# Shaping a minibinder against a bacterial MPN domain

The target was an MPN domain-containing protein from Gammaproteobacteria: MAFTSTQAARDWLKLKMAGLEREEFIVLYLNQQNQLIAHETLFTGTINSTEVHPREVVKRALYFNAAAVIIAHNHPSGDPTPSQADKTITLRLMQALALVDIHLLDHLVVGGMEIVSFAERGWL

The starting design was a helical minibinder of 63 residues: MTIEEQRREAREALEELAEDHSPEAIEIVMSIVDDLDAEIFVRRLRRARRQVRRRRARKRRRQ

The two are predicted to dock like this:
């Protein structure tokens, strides 16, 4: 499956994540042609306790030999507005992945049927 | 090249990169050096190191 457009990735994620009752953090691993190699749910949590470990994301991206990644998570509240913690983890991941030549293309936050894209907002 | 030699090269590359990158990012990648298939890891770090060296060389020529 090739994610050659942001809209295709957003539509897929809405269907996968819109009804979830817990926070889930998903990573999409892409090759140099931005084709999906694999996807994983790396973290799940309870309300207010989801913890993303950047070292695990970097390890899995290297395992798949990814050229790029898209990260996504949901807010069970239905509000897709990124928190400060979301912005902080995004920067941490981008900086770590860049050291190993992996491009963080976007972070998509799903709240109900709405998505906020970090890239669309100019935050990446 | 042995795994131990690859891991040593990875640590040396990260130390060289530390001046030009976030300390937290360096710490994250340093923490996984021993956990990985080193060939892919070292190859990607070599690219990053070459980019920093090219930037430093250009900076010196413009002075």
């Amino acid at each position: 499956m090739a994610f050659t457009s942001t809209q295709a990735a957003r539509d897929w994620l809405k269907l996968k994540m819109a009804g979830l009752e817990r926070e889930e953090f998903i990573v999409l691993y892409l090759n140099q042609q931005n084709q999906l190699i694999a996807h994983e749910t790396l973290f799940t949590g309870t309300i207010n306790s989801t913890e993303v470990h950047p070292r695990e994301v970097v390890k899995r991206a290297l395992y798949f030999n990814a050229a790029a990644v898209i990260i996504a998570h949901n807010h069970p509240s239905g509000d897709p507005t990124p928190s400060q913690a979301d912005k902080t983890i995004t920067l941490r991941l981008m900086q770590a992945l860049a050291l190993v030549d992996i491009h963080l293309l976007d972070h998509l936050v799903v709240g109900g049927m709405e998505i906020v894209s970090f890239a669309e907002r100019g935050w990446l | 090249m042995t795994i131990e030699e690859q891991r040593r090269e990875a640590r040396e590359a990260l130390e060289e990169l530390a001046e030009d990158h976030s300390p937290e990012a360096i710490e994250i990648v340093m923490s996984i050096v021993d956990d990985l298939d080193a060939e892919i890891f070292v190859r990607r770090l070599r690219r990053a190191r070459r980019q920093v060296r090219r930037r430093r060389a250009r900076k010196r020529r413009r002075q």

The site centered on two helical stretches of the target, one carrying P54, R55, V58, K59 and L62, the other R92, Q95, A96, L99 and V100. Loop residues N65, A66, D101 and I102 lay alongside. The binder met this surface mainly with its second and third helices and the loops flanking helix 2.

All structures and binding effects here were computed, and none was measured. Each candidate carried one or two mutations in the binder and was compared with the working design, the best one up to that point.

## Helix 2 and the following loop

When I26->V was modeled, the complex with the target was essentially unaffected. I26, on helix 2, had rested against target L99. The shorter valine only grazed it, while binder A25 picked up a contact with target A96. The extra carbon of isoleucine seemed dispensable, and the starting design stayed in place.

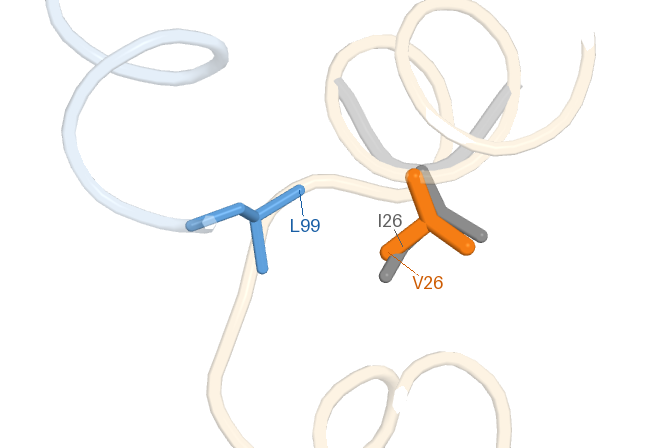
I26->V beside target L99, with the old side chain in gray, the new one in orange and the target in blue. Throughout, dashed lines are the polar contacts of just the one model drawn; the text counts only contacts that most of the models share.

Following D35->E, the target was predicted to be bound better, and this became the working design. In the loop after helix 2, both acids formed salt bridges with target R55 and K59 and lay against K59. With the partners unchanged, the gain may have come from glutamate's extra methylene letting the carboxylate meet them more comfortably.

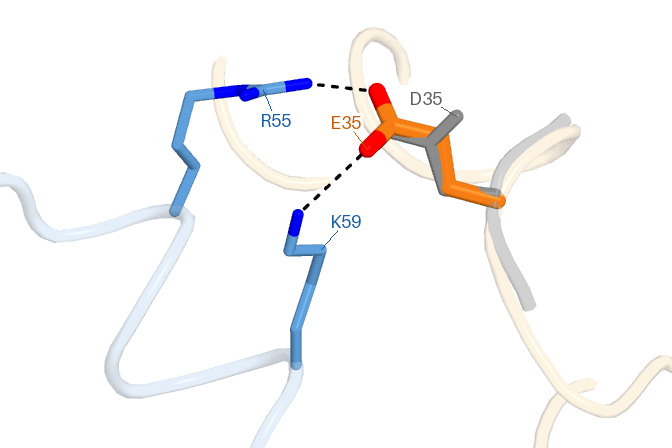
D35->E with target R55 and K59.

Our model suggested that A25->I hindered recognition of the target. The helix 2 alanine had sat against target Q95, and isoleucine also reached R92, A96 and L99. However, binder I28 lost its contact with target A96. A branched side chain here probably propped the helix away from the surface, and alanine was retained.

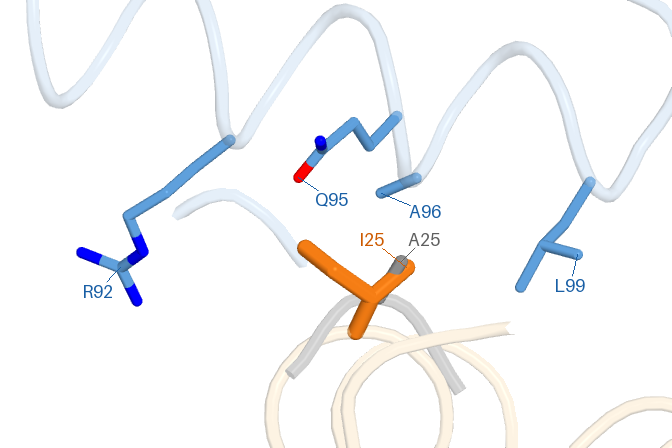
A25->I among target R92, Q95, A96 and L99.

## Helices 1 and 3, away from the contact surface

For the R49->L variant, we expected binding on par with the working design's. Neither residue at this helix 3 position made a lasting contact with the target, so trading charge for a hydrophobic group apparently mattered little. R49 stayed.

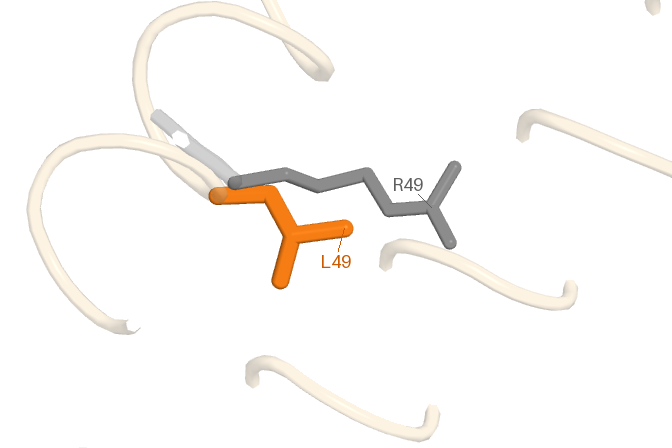
R49->L, with no target residue near enough to draw.

When E12->A was modeled, the complex was strongly destabilized, and the mutation was dropped. Neither side chain at this helix 1 position touched the target consistently, yet contacts shifted elsewhere. Binder H21 and I26 left target L99 and binder V29 left A96, while binder L14 and A25 found L99 and A96, respectively. The glutamate may have helped position the binder's helices, though the contacts did not establish a cause.

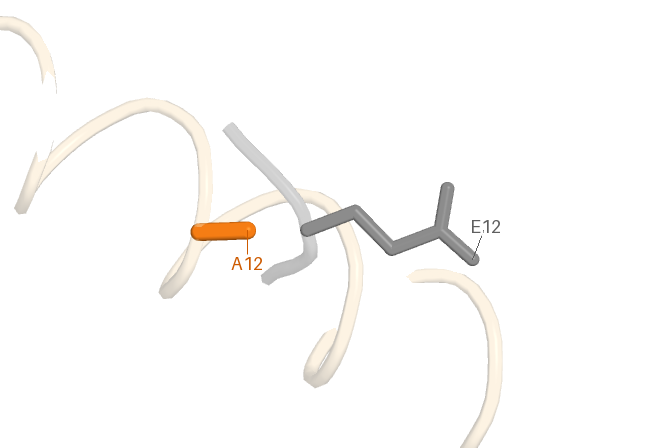
E12->A, with no target residue near enough to draw.

## Across the two target helices

Following E24->Q + I32->Y, predicted binding was far worse, and the pair was discarded. On helix 2, E24 had formed a salt bridge with target R92, and I32 had nestled among target R55, V58 and K59. The candidate could not be placed reliably on the target. Removing the charge or introducing a bulky ring could each have been responsible.

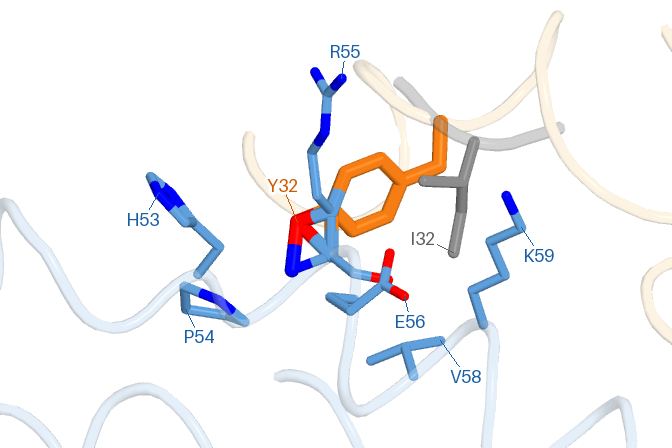
I32->Y with target H53, P54, R55, E56, V58 and K59.

Our model suggested that I26->V + A48->V greatly enhanced recognition, and both entered the working design. V26 again only brushed target L99. On helix 3, A48 had scarcely reached L99, whereas valine packed against target L99, V100 and D101. Since I26->V alone had been neutral in the starting design, A48->V was the likely source of the gain, its added methyl groups filling space beside a hydrophobic patch.

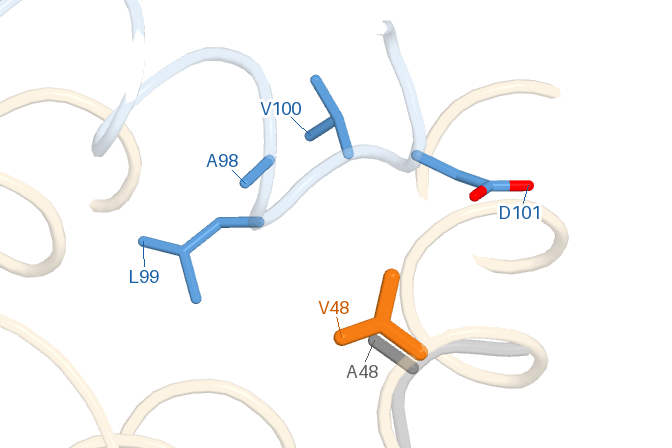
A48->V with target A98, L99, V100 and D101.

For the H21->M + I32->N variant, we expected much weaker binding, and neither mutation was kept. H21, in the loop before helix 2, had leaned on target L99, and I32 on target R55, V58 and K59. No trustworthy binding mode emerged for the candidate. Polar asparagine would be a poor match for V58 and the aliphatic stems of the basic residues, but its effect could not be separated from the methionine's.

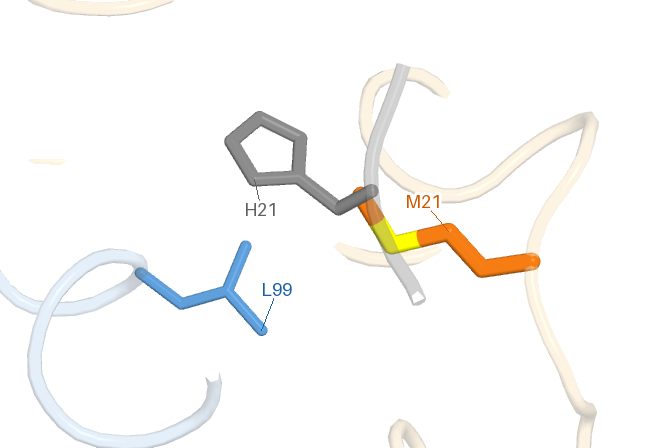
H21->M near target L99, with the variant laid onto the earlier design's pose.

## Around target L99

When H21->F was modeled, the complex was destabilized, so histidine remained. Phenylalanine kept the contact with target L99 and added A98, and binder L14 also reached L99. In exchange, binder V29, R47 and V48 lost their packing against target A96, D101 and L99, respectively. The larger ring seemed to gain local contact by shifting helices 2 and 3.

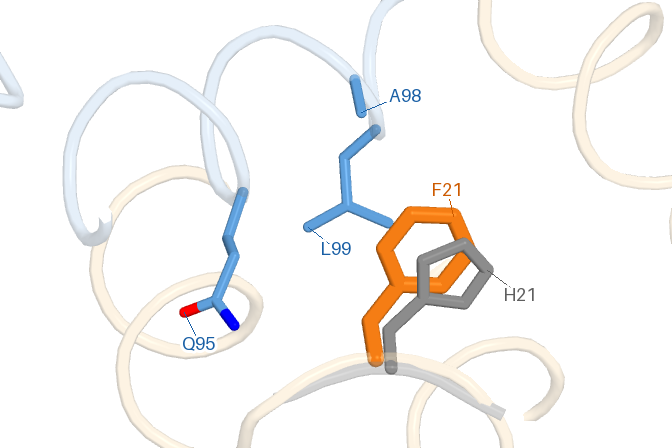
H21->F with target Q95, A98 and L99.

Following V29->I, the target was predicted to be bound about as well as before. Valine, in the middle of helix 2, had touched target A96 and L99, and isoleucine extended to V58 and V100 as well. This hydrophobic spot evidently had room for another carbon without rewarding it, and V29 was kept.

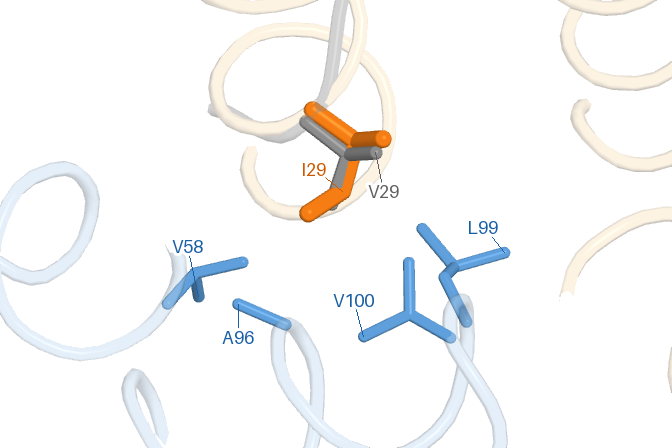
V29->I among target V58, A96, L99 and V100.

Our model suggested that L14->I + H21->L severely hindered recognition, and the working design stood. L14, on helix 1, had lain at the fringe of target L99, with binder H21 packed against that same residue. The candidate's placement was too uncertain to read new contacts from. Beta-branching might have disturbed helix 1, or leucine might have suited the loop poorly.

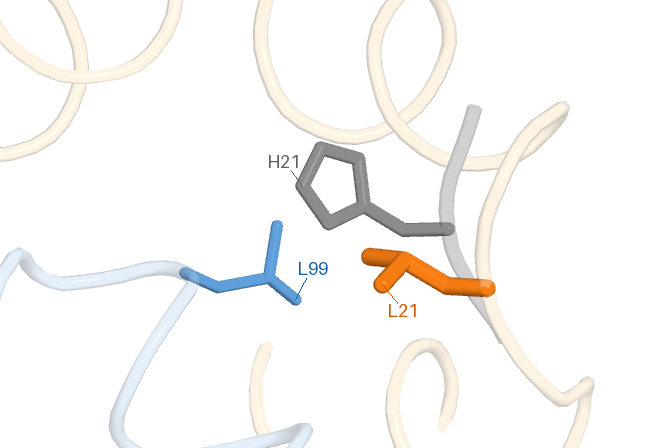
H21->L beside target L99.

## Helix 2 and the target helix bearing R55

For the A25->L + I32->V variant, we expected far weaker binding, and it was set aside. L25 added target A96 to alanine's contact with Q95, and V32 kept isoleucine's partners, target R55, V58 and K59. Binder I28 lost target A96, just as with A25->I, and binder R44 lost target I102. The repetition pointed to crowding at position 25, although a looser fit at 32 may have contributed.

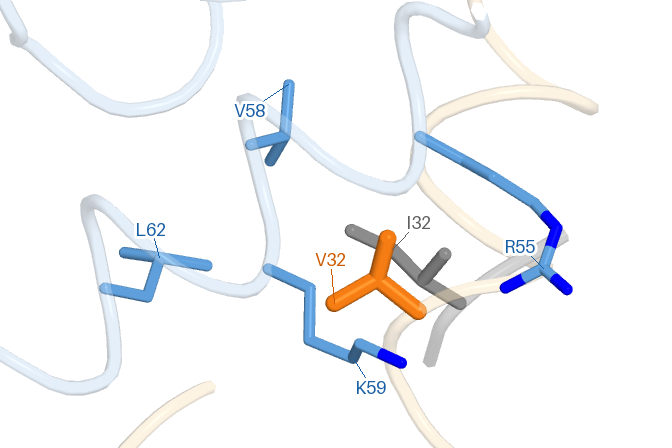
I32->V with target R55, V58, K59 and L62.

When L36->V was modeled, the complex was stabilized, and valine joined the working design. Both residues packed on target K59 and L62 from the loop after helix 2, so the contacts did not explain the gain. A compact, branched side chain may simply have suited the loop better.

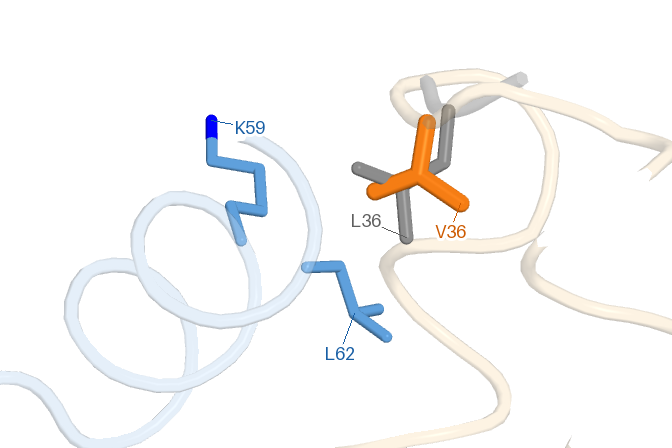
L36->V with target K59 and L62.

Following I28->V, predicted binding was about the same. Valine preserved isoleucine's packing from helix 2 onto target P54, R55 and A96, suggesting that the shorter side chain was enough to span the two target helices. The working design retained I28.

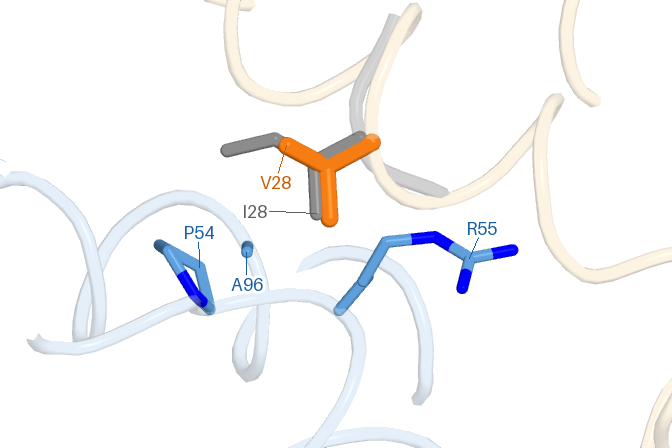
I28->V with target P54, R55 and A96.

## Helix 3 and the loop before helix 2

Our model suggested that H21->R + I40->L did not appreciably affect recognition, and the pair was not adopted. Arginine lay against target L99 as histidine had. On helix 3, leucine settled onto target L62 and N65, which I40 had only skimmed. Either both mutations were tolerated or their effects canceled.

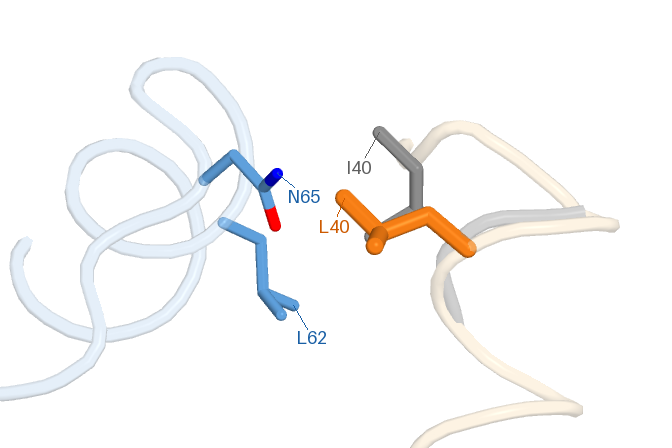
I40->L with target L62 and N65.

For the S22->V + L45->F variant, we expected much weaker binding, and it too was left behind. In the loop, valine packed on target Q95, which serine by then scarcely touched. On helix 3, L45 had grazed target L99 and V100, while phenylalanine grazed only L99, and binder I40 gained target N65. These modest shifts did not account for so large a loss. Serine may have capped helix 2, or the ring may have crowded the binder's core.

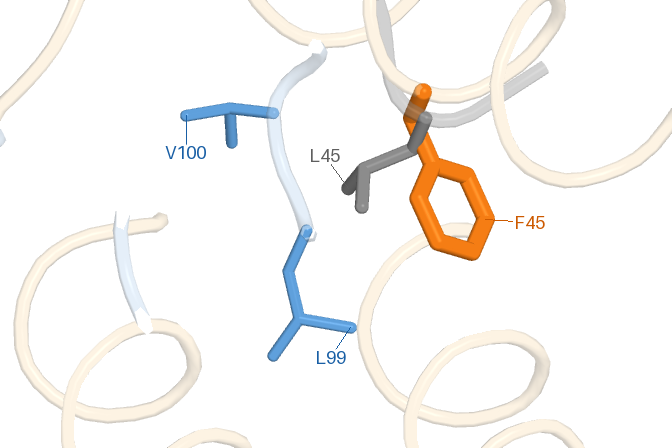
L45->F near target L99 and V100.

## The assembled interface

The best design overall carried I26->V + D35->E + L36->V + A48->V. It was predicted to bind far better than the starting design, with a confidently modeled interface.

Its sequence was: MTIEEQRREAREALEELAEDHSPEAVEIVMSIVDEVDAEIFVRRLRRVRRQVRRRRARKRRRQ

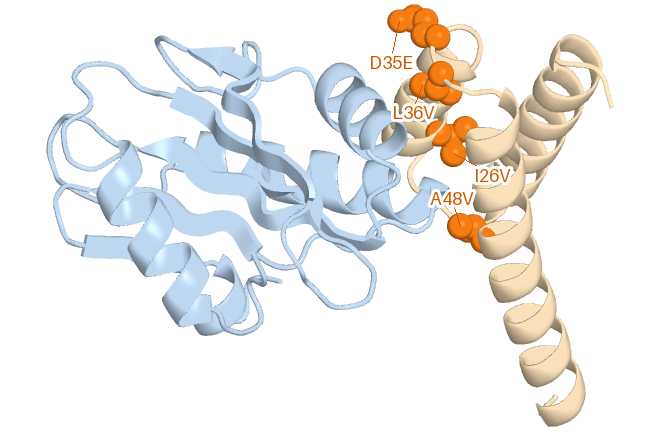
The final complex, with the target in pale blue, the binder in pale orange and side chains that differ from the start as orange spheres.

## What this target wants from a binder

The predictions favored closely fitted aliphatic side chains over the target's hydrophobic patch. Binder L17, V29 and V48 gathered around target L99, with valine apparently better than alanine at 48. Valine or isoleucine served at binder positions 26, 28 and 29, and valine was preferred to leucine at 36, against target K59 and L62. Binder I32 covered target V58 and is safest kept, since every candidate replacing it fared badly, though always alongside another mutation.

Around that center, the favored design paired opposite charges: binder E35 with target R55 and K59, where glutamate outperformed aspartate, binder E24 with target R92, and binder R47 with target D101. Binder S31 hydrogen-bonded to target R55, binder R44 to the target backbone at N65, A66, V100 and D101, and binder F41 packed on target L62 and V100. Of these, only position 35 was tested alone.

The predictions argued against bulk at binder position 25, phenylalanine at 21 and alanine in place of E12, even though E12 made no lasting target contact. Added contacts were not enough in themselves, and a larger side chain looked most useful where it filled a gap without displacing its neighbors.